A minibinder against an HNH endonuclease

The target was an HNH endonuclease from Gammaproteobacteria, or possibly one domain of that protein.

Target sequence: MAAPAPFFSHVDRVLADFAKKDKPTSADFAAIQALGVFYDKLDKYRIAANNMADSALKSEGHNSTRLARHMALAGDCRPSEKCDCHAIISGGHQKAIAARAIMAWLKFRIDDPHNGAWLPRDWEDRRHMPAHLQNAVPHKRIHHDQYFNWLGNRINWITITSADQLVFTLHFIRRSLQQGSVPPAVMPQTGRV

The site was a mainly helical surface with an adjoining loop, offering both nonpolar and charged side chains. The starting design, a 63-residue minibinder, met it chiefly through its second and third helices.

Starting binder: SSKREREKAENRKDYERLMEENKDKLTSDEKQLLKEIFDYLLENVPTKDTIPGFKIVLKYFLQ

Here is the predicted structure of the unmutated complex.
Amino acid sequence: MAAPAPFFSHVDRVLADFAKKDKPTSADFAAIQALGVFYDKLDKYRIAANNMADSALKSEGHNSTRLARHMALAGDCRPSEKCDCHAIISGGHQKAIAARAIMAWLKFRIDDPHNGAWLPRDWEDRRHMPAHLQNAVPHKRIHHDQYFNWLGNRINWITITSADQLVFTLHFIRRSLQQGSVPPAVMPQTGRV
Amino acid sequence: SSKREREKAENRKDYERLMEENKDKLTSDEKQLLKEIFDYLLENVPTKDTIPGFKIVLKYFLQ
Repeated sequence: MAAPAPFFSHVDRVLADFAKKDKPTSADFAAIQALGVFYDKLDKYRIAANNMADSALKSEGHNSTRLARHMALAGDCRPSEKCDCHAIISGGHQKAIAARAIMAWLKFRIDDPHNGAWLPRDWEDRRHMPAHLQNAVPHKRIHHDQYFNWLGNRINWITITSADQLVFTLHFIRRSLQQGSVPPAVMPQTGRV
Repeated sequence: SSKREREKAENRKDYERLMEENKDKLTSDEKQLLKEIFDYLLENVPTKDTIPGFKIVLKYFLQ
């Protein structure tokens, strides 16, 4: 028996509550209908990957608004106006090419919500985050070369052999960034104060 | 019909009140998605269910 995925969409939660009702109301059906329409957009986005060429998956441009929307549909809503939706695997950076190849192999598109992490924009924005994000790496302060080295050590052909392993690793990286639990070189200023 | 249009206008006022009451609990992306969900409900479900259905959705965004 495998534990359920840690990320339940709003539609999954509404459906679970609906299934427990003896007599659902017309308002319950209206809520499910509306969430279903918007969840279908995320589902179609994900399913389309199965018919995309490797070159299209590798080269698809990141869109932070699209990623943020997909995060919200997956139940991980923007926690503050002062944050960015960080793409864990970069859409266009040359040093992310190997990780992009693994995403393409496993049929993940760049703006899949598994590839997103909510981070404060800069140091001063951390105080506007909920408590669990107040030690997060600010998005602007990620040291790119060290970040890509750290990413590559965790997402490579040796460490990633399945979609589940990719998802687990993306969630680990997300949590590490959000807790500030990264190598000092990735966010050097926190270790000196 | 003009009755239907008046009912839609009343639903939009109720929507605006709910969003104003909860504005500090929602980010701009959540507000935009909730707006799209409300607009869908307004046009696609019976007018009596638009606000009750929207409240159910809103509950999950506020958790």

All structures and binding effects described here are model predictions, and experiments might show otherwise. Each mutant was made from the best design so far, called the parent, and compared with it. Substitutions were carried forward only when a mutant became the new parent.

1. D49→E, in the binder's third helix, was computed to be about neutral. The aspartate had hydrogen-bonded to target S26. The longer glutamate still lay against that serine but bonded to the backbone of target A27, while binder K48 lost its own bond to S26. This polar patch appeared to tolerate rearrangement without profiting from it, and D49 was kept.

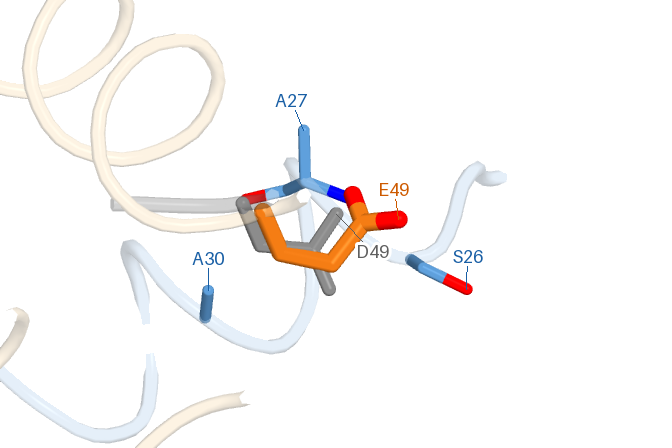
The D49→E substitution beside target S26, A27 and A30, with the old side chain in gray, the new one in orange and target residues in blue. Dashes in these pictures mark polar contacts in a single prediction; the description keeps to bonds found in a majority of the models.

2. Y40→M, in the second helix, was computed to be unfavorable. The tyrosine had spread across target Q33, A34, V37 and F38 and hydrogen-bonded to Q33. Methionine retained only V37, although binder L33 gained contact with target A72. A narrow, flexible chain probably could not cover this helical face as a flat ring did.

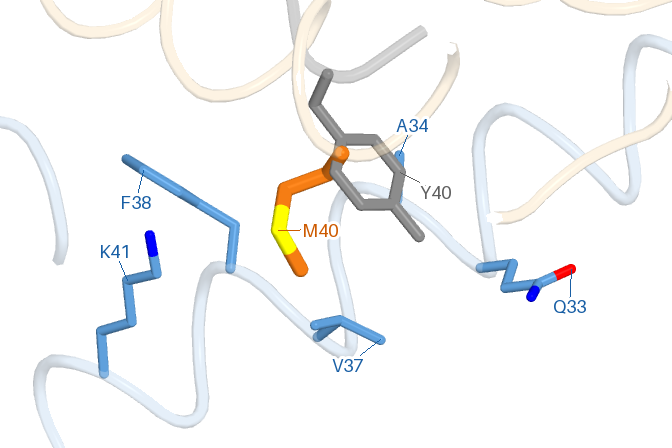
Y40→M with target Q33, A34, V37 and F38.

3. For F61→E, near the end of the third helix, the computed effect was unfavorable. Phenylalanine had rested against target H10, whereas glutamate only grazed H10 and C77. Binder L33 also parted from target L73. The likely cost lay in exchanging a broad nonpolar surface for a charge that prefers water.

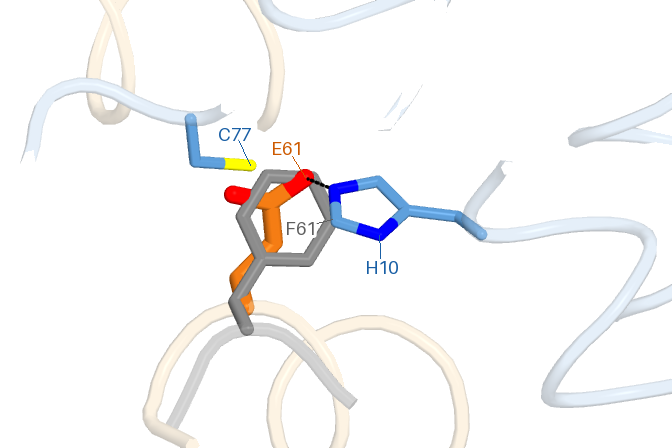
F61→E with target H10 and C77.

4. F61→Y was computed to be favorable, and this mutant became the parent. Tyrosine preserved the ring contact with target H10, added a hydrogen bond to it and reached target C77. The hydroxyl thus seemed to extend the side chain usefully without sacrificing its aromatic surface.

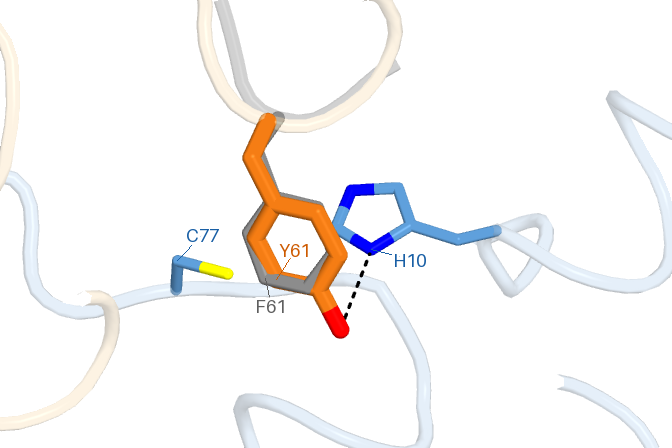
F61→Y with target H10 and C77.

5. Together, T27→A, E36→Y and I56→W were computed to be strongly unfavorable. In the parent, binder T27 had touched target R78, E36 had met target F38 and formed a salt bridge with R69, and I56 had fitted against target A27, D28 and A31. The mutant could not be placed reliably on the target, so its contacts were unknown. Loss of the salt bridge or crowding by tryptophan were plausible causes, but no single substitution could be blamed.

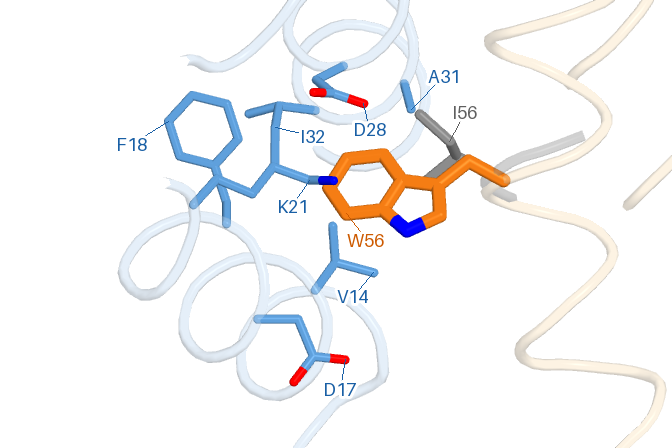
I56→W among target V14, D17, F18, K21, D28, A31 and I32.

6. L33→I, in the second helix, was computed to be unfavorable. Leucine had reached target L73, but its isomer merely brushed target R69 and A72, and binder Y40 lost contact with target F38. Isoleucine branches closer to the backbone, which suggested that shape mattered here as well as hydrophobicity.

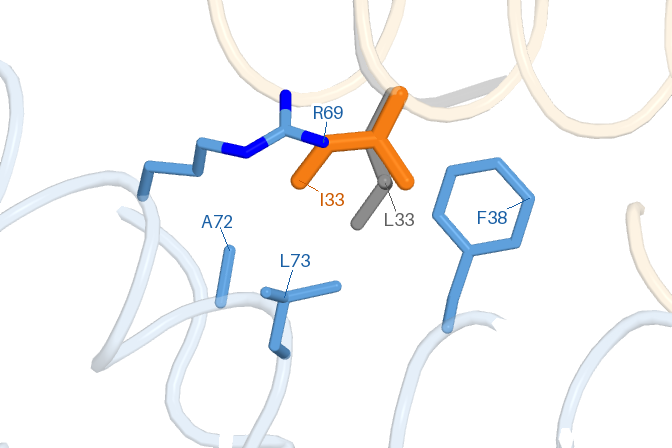
L33→I with target F38, R69, A72 and L73.

7. The combination of E30→Q, K35→E and Y60→E was computed to be favorable, and all three passed into the new parent. Binder residue 30 touched target C77 both before and after, while residue 35 had no lasting contact in either form. Y60 had lain along target H10, R13, V14 and D17, hydrogen-bonding to D17. Glutamate gave up D17 but formed a salt bridge with R13 and a hydrogen bond to H10. Binder L33 also gained target F38. The new charge pair offered an attractive explanation, although its contribution was never isolated.

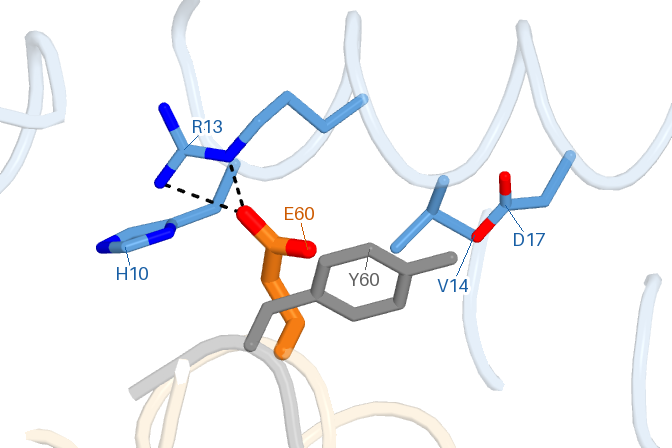
Y60→E with target H10, R13, V14 and D17.

8. Y61→D was computed to be highly unfavorable. Aspartate still touched target H10 and hydrogen-bonded to it, but fell short of C77. Binder V57 gained a backbone bond to H10, while E60 lost its bond to that histidine and L33 left target F38. As with glutamate at this position, an acid appeared to be a poor replacement for a ring, even when it found a bonding partner.

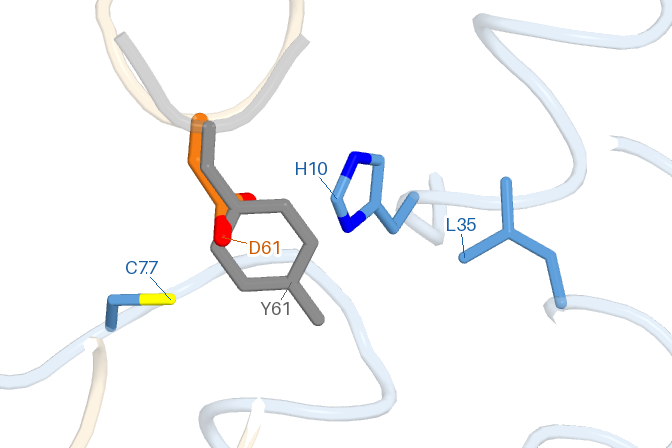
Y61→D with target H10, L35 and C77.

9. A mutant carrying T27→N, Y40→S and Y61→M was computed to be very unfavorable. Asparagine maintained the hydrogen bond that threonine made in this parent to the backbone of target R78, and also leaned on that residue. Serine, however, abandoned the broad contact of Y40 and only skimmed target V37, and methionine held neither target H10 nor C77. Removal of both rings was the likeliest cause, though the effects could not be separated.

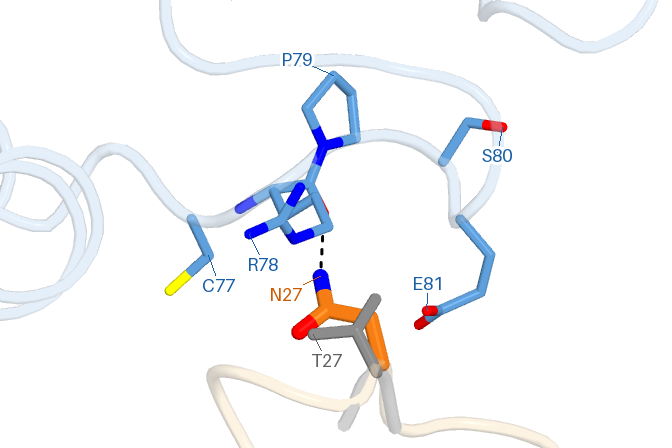
T27→N beside the target loop from C77 to E81.

10. The computed effect of I37→R, in the second helix, was strongly unfavorable. Isoleucine had sat against target F38, and arginine touched A34 and L35 as well. Yet binder L33 lost target F38 and L73, and binder Y40 lost its hydrogen bond to target Q33. A long, charged chain in this nonpolar patch probably paid for shedding water and displaced its neighbors, outweighing its wider reach.

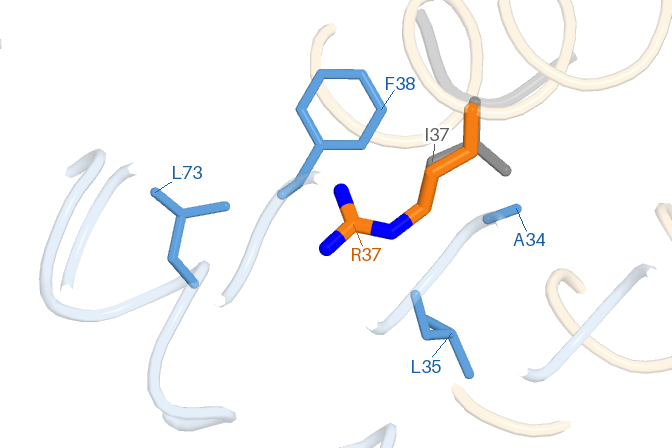
I37→R with target A34, L35, F38 and L73.

11. Y61→F, a return to the starting residue, was computed to be unfavorable. The ring stayed against target H10 but no longer met C77. In this parent the tyrosine showed no hydrogen bond to H10, so its advantage over phenylalanine, now seen in both directions, was more consistently linked to its reach toward C77.

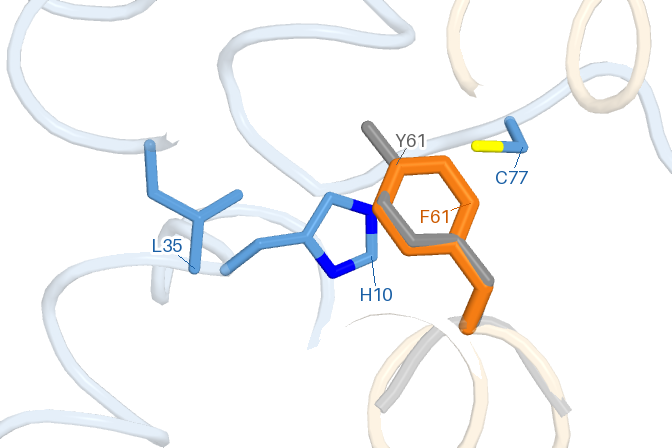
Y61→F with target H10, L35 and C77.

12. In combination, Q30→K, L33→I and Y61→F were computed to be markedly unfavorable. Lysine kept the glutamine's contact with target C77, isoleucine held target F38 but lost L73, and phenylalanine held target H10 but lost C77. Binder T27 also lost its bond to the target R78 backbone, and Y40 its contact with F38. The substitutions at 33 and 61 had each been unfavorable alone, so the lysine's share remained uncertain.

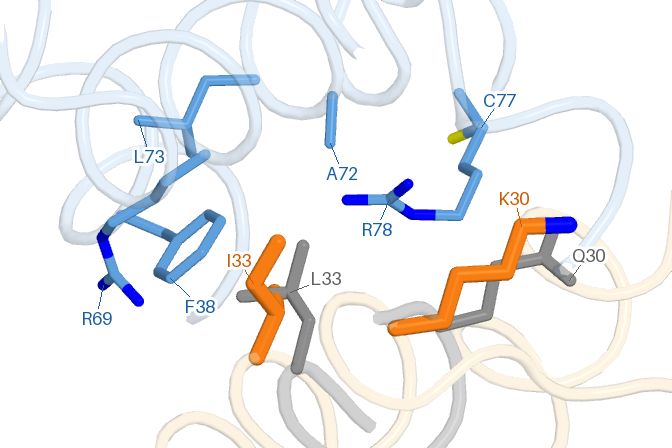
L33→I and Q30→K with target F38, R69, A72, L73, C77 and R78.

13. S28→W, at the start of the second helix, was computed to be strongly unfavorable. Serine had hydrogen-bonded to target E81 through both backbone and side chain, whereas tryptophan found no stable partner. Binder T27 lost its bond to the target R78 backbone, and the distant E60 came away from target H10. Replacing a small polar anchor with a bulky ring may have shifted the whole binder.

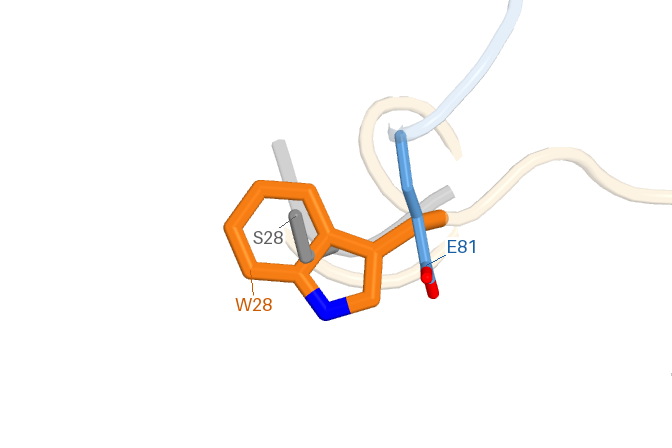
S28→W beside target E81.

14. V45→I, E60→H and Y61→W were jointly computed to be very unfavorable. Isoleucine, in the binder loop before the third helix, touched target A30 as valine had. Histidine stayed near target R13 and V14 and made hydrogen bonds to R13 and D17, but surrendered the R13 salt bridge and contact with H10. Tryptophan met target H10 without reaching C77. These losses suggested a cause at positions 60 and 61, without distinguishing between them.

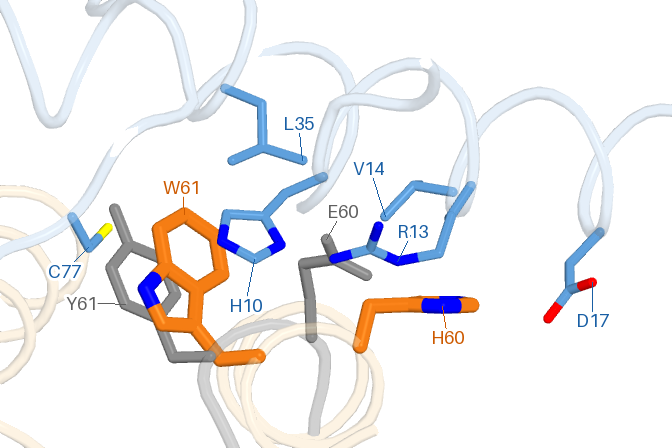
E60→H and Y61→W with target H10, R13, V14, D17, L35 and C77.

15. Y40→F was computed to make little difference, and the tyrosine was retained. Phenylalanine covered the same target residues, Q33, A34, V37 and F38, without the hydrogen bond to Q33. Set beside the methionine mutant, this implied that the ring did the work at position 40 and that the hydroxyl, unlike the one at 61, was dispensable.

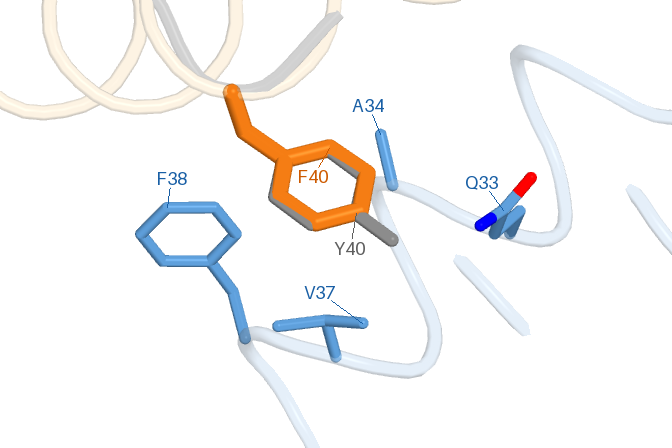
Y40→F with target Q33, A34, V37 and F38.

16. T27→V, in the loop before the second helix, was computed to be favorable and gave the next parent. Threonine had hydrogen-bonded to the backbone of target R78. Valine, similar in shape but with a methyl in place of the hydroxyl, nestled against target R78, S80 and E81. Broader packing apparently outweighed a bond for which water could readily compete.

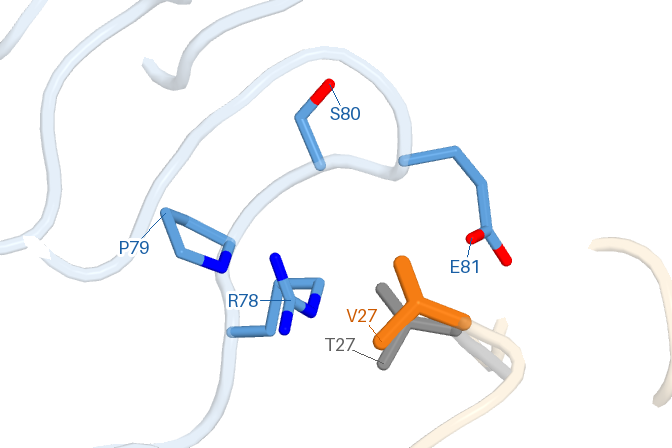
T27→V with target R78, P79, S80 and E81.

17. Q30→A, in the second helix, was computed to be strongly unfavorable. Glutamine had lain against target C77, and the alanine mutant yielded no dependable binding arrangement. Glutamate, glutamine and lysine had all reached that cysteine, so length may have mattered, though this contact alone hardly explained so large an effect.

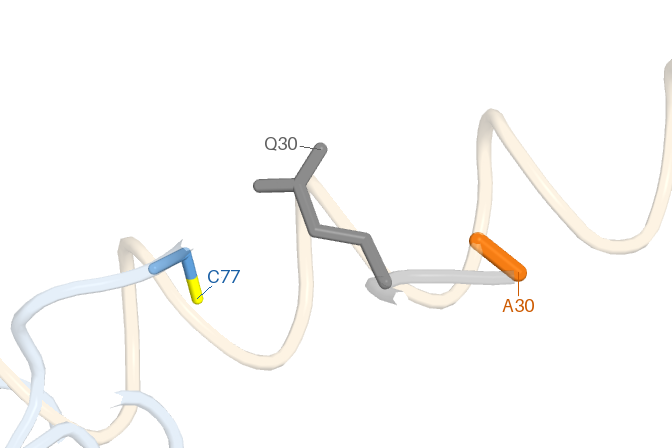
Q30→A near target C77, with the mutant laid onto the parent's pose.

18. For D29→Y, also in the second helix, the computed effect was highly unfavorable. Aspartate had formed a salt bridge with target R78, while tyrosine touched R78 and C77 without pairing the charge. Binder V27, Q30 and L33 lost target S80, C77 and L73, respectively, and binder E60 came close to the like-charged target D17. The salt bridge had probably helped hold the binder in register.

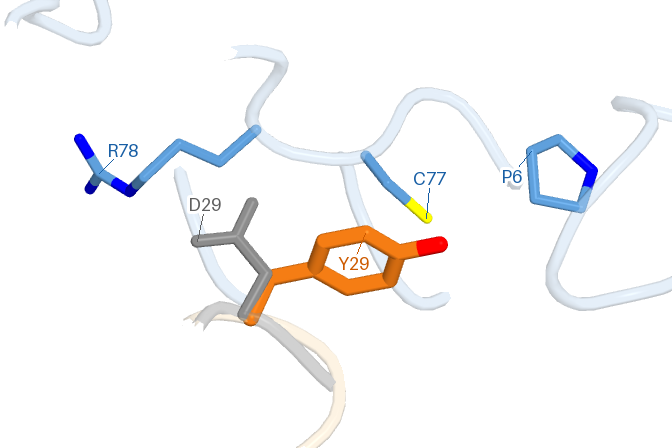
D29→Y with target P6, C77 and R78, the parent binder laid onto the new pose.

The best design overall was mutant 16, which carried T27→V, E30→Q, K35→E, Y60→E and F61→Y. Its interface was modelled with confidence, and it was predicted to be far more favorable than the starting design.

Final binder: SSKREREKAENRKDYERLMEENKDKLVSDQKQLLEEIFDYLLENVPTKDTIPGFKIVLKEYLQ

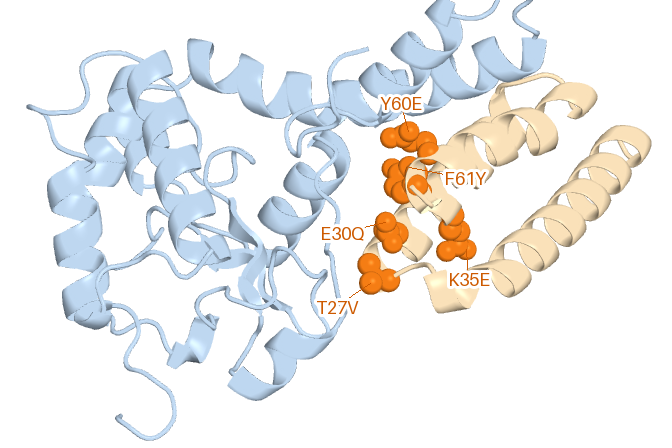
The final complex, with the target in pale blue, the binder in pale orange and the side chains that differ from the start as orange spheres.

The predictions favored a nonpolar center: leucine at binder position 33 against target F38 and L73, isoleucine at 37 against F38, and tyrosine or phenylalanine at 40 across the target helix from Q33 to F38. At position 61 they favored tyrosine, spanning target H10 and C77. Along the target loop, they favored valine at binder position 27, serine at 28 bonded to E81, aspartate at 29 paired with R78, and a side chain such as glutamine at 30, long enough to reach C77. Binder E60 opposite target R13, E36 opposite R69 and I56 against A31 belonged to the favored interface but were never tested singly, while position 49 accepted either acid.

The predictions argued against isoleucine at binder position 33, arginine at 37, loss of the ring at 40, acids at 61, bulky aromatics at 28 or 29, and alanine at 30. New contacts were generally of little predicted value when they came at the expense of those made by neighboring residues.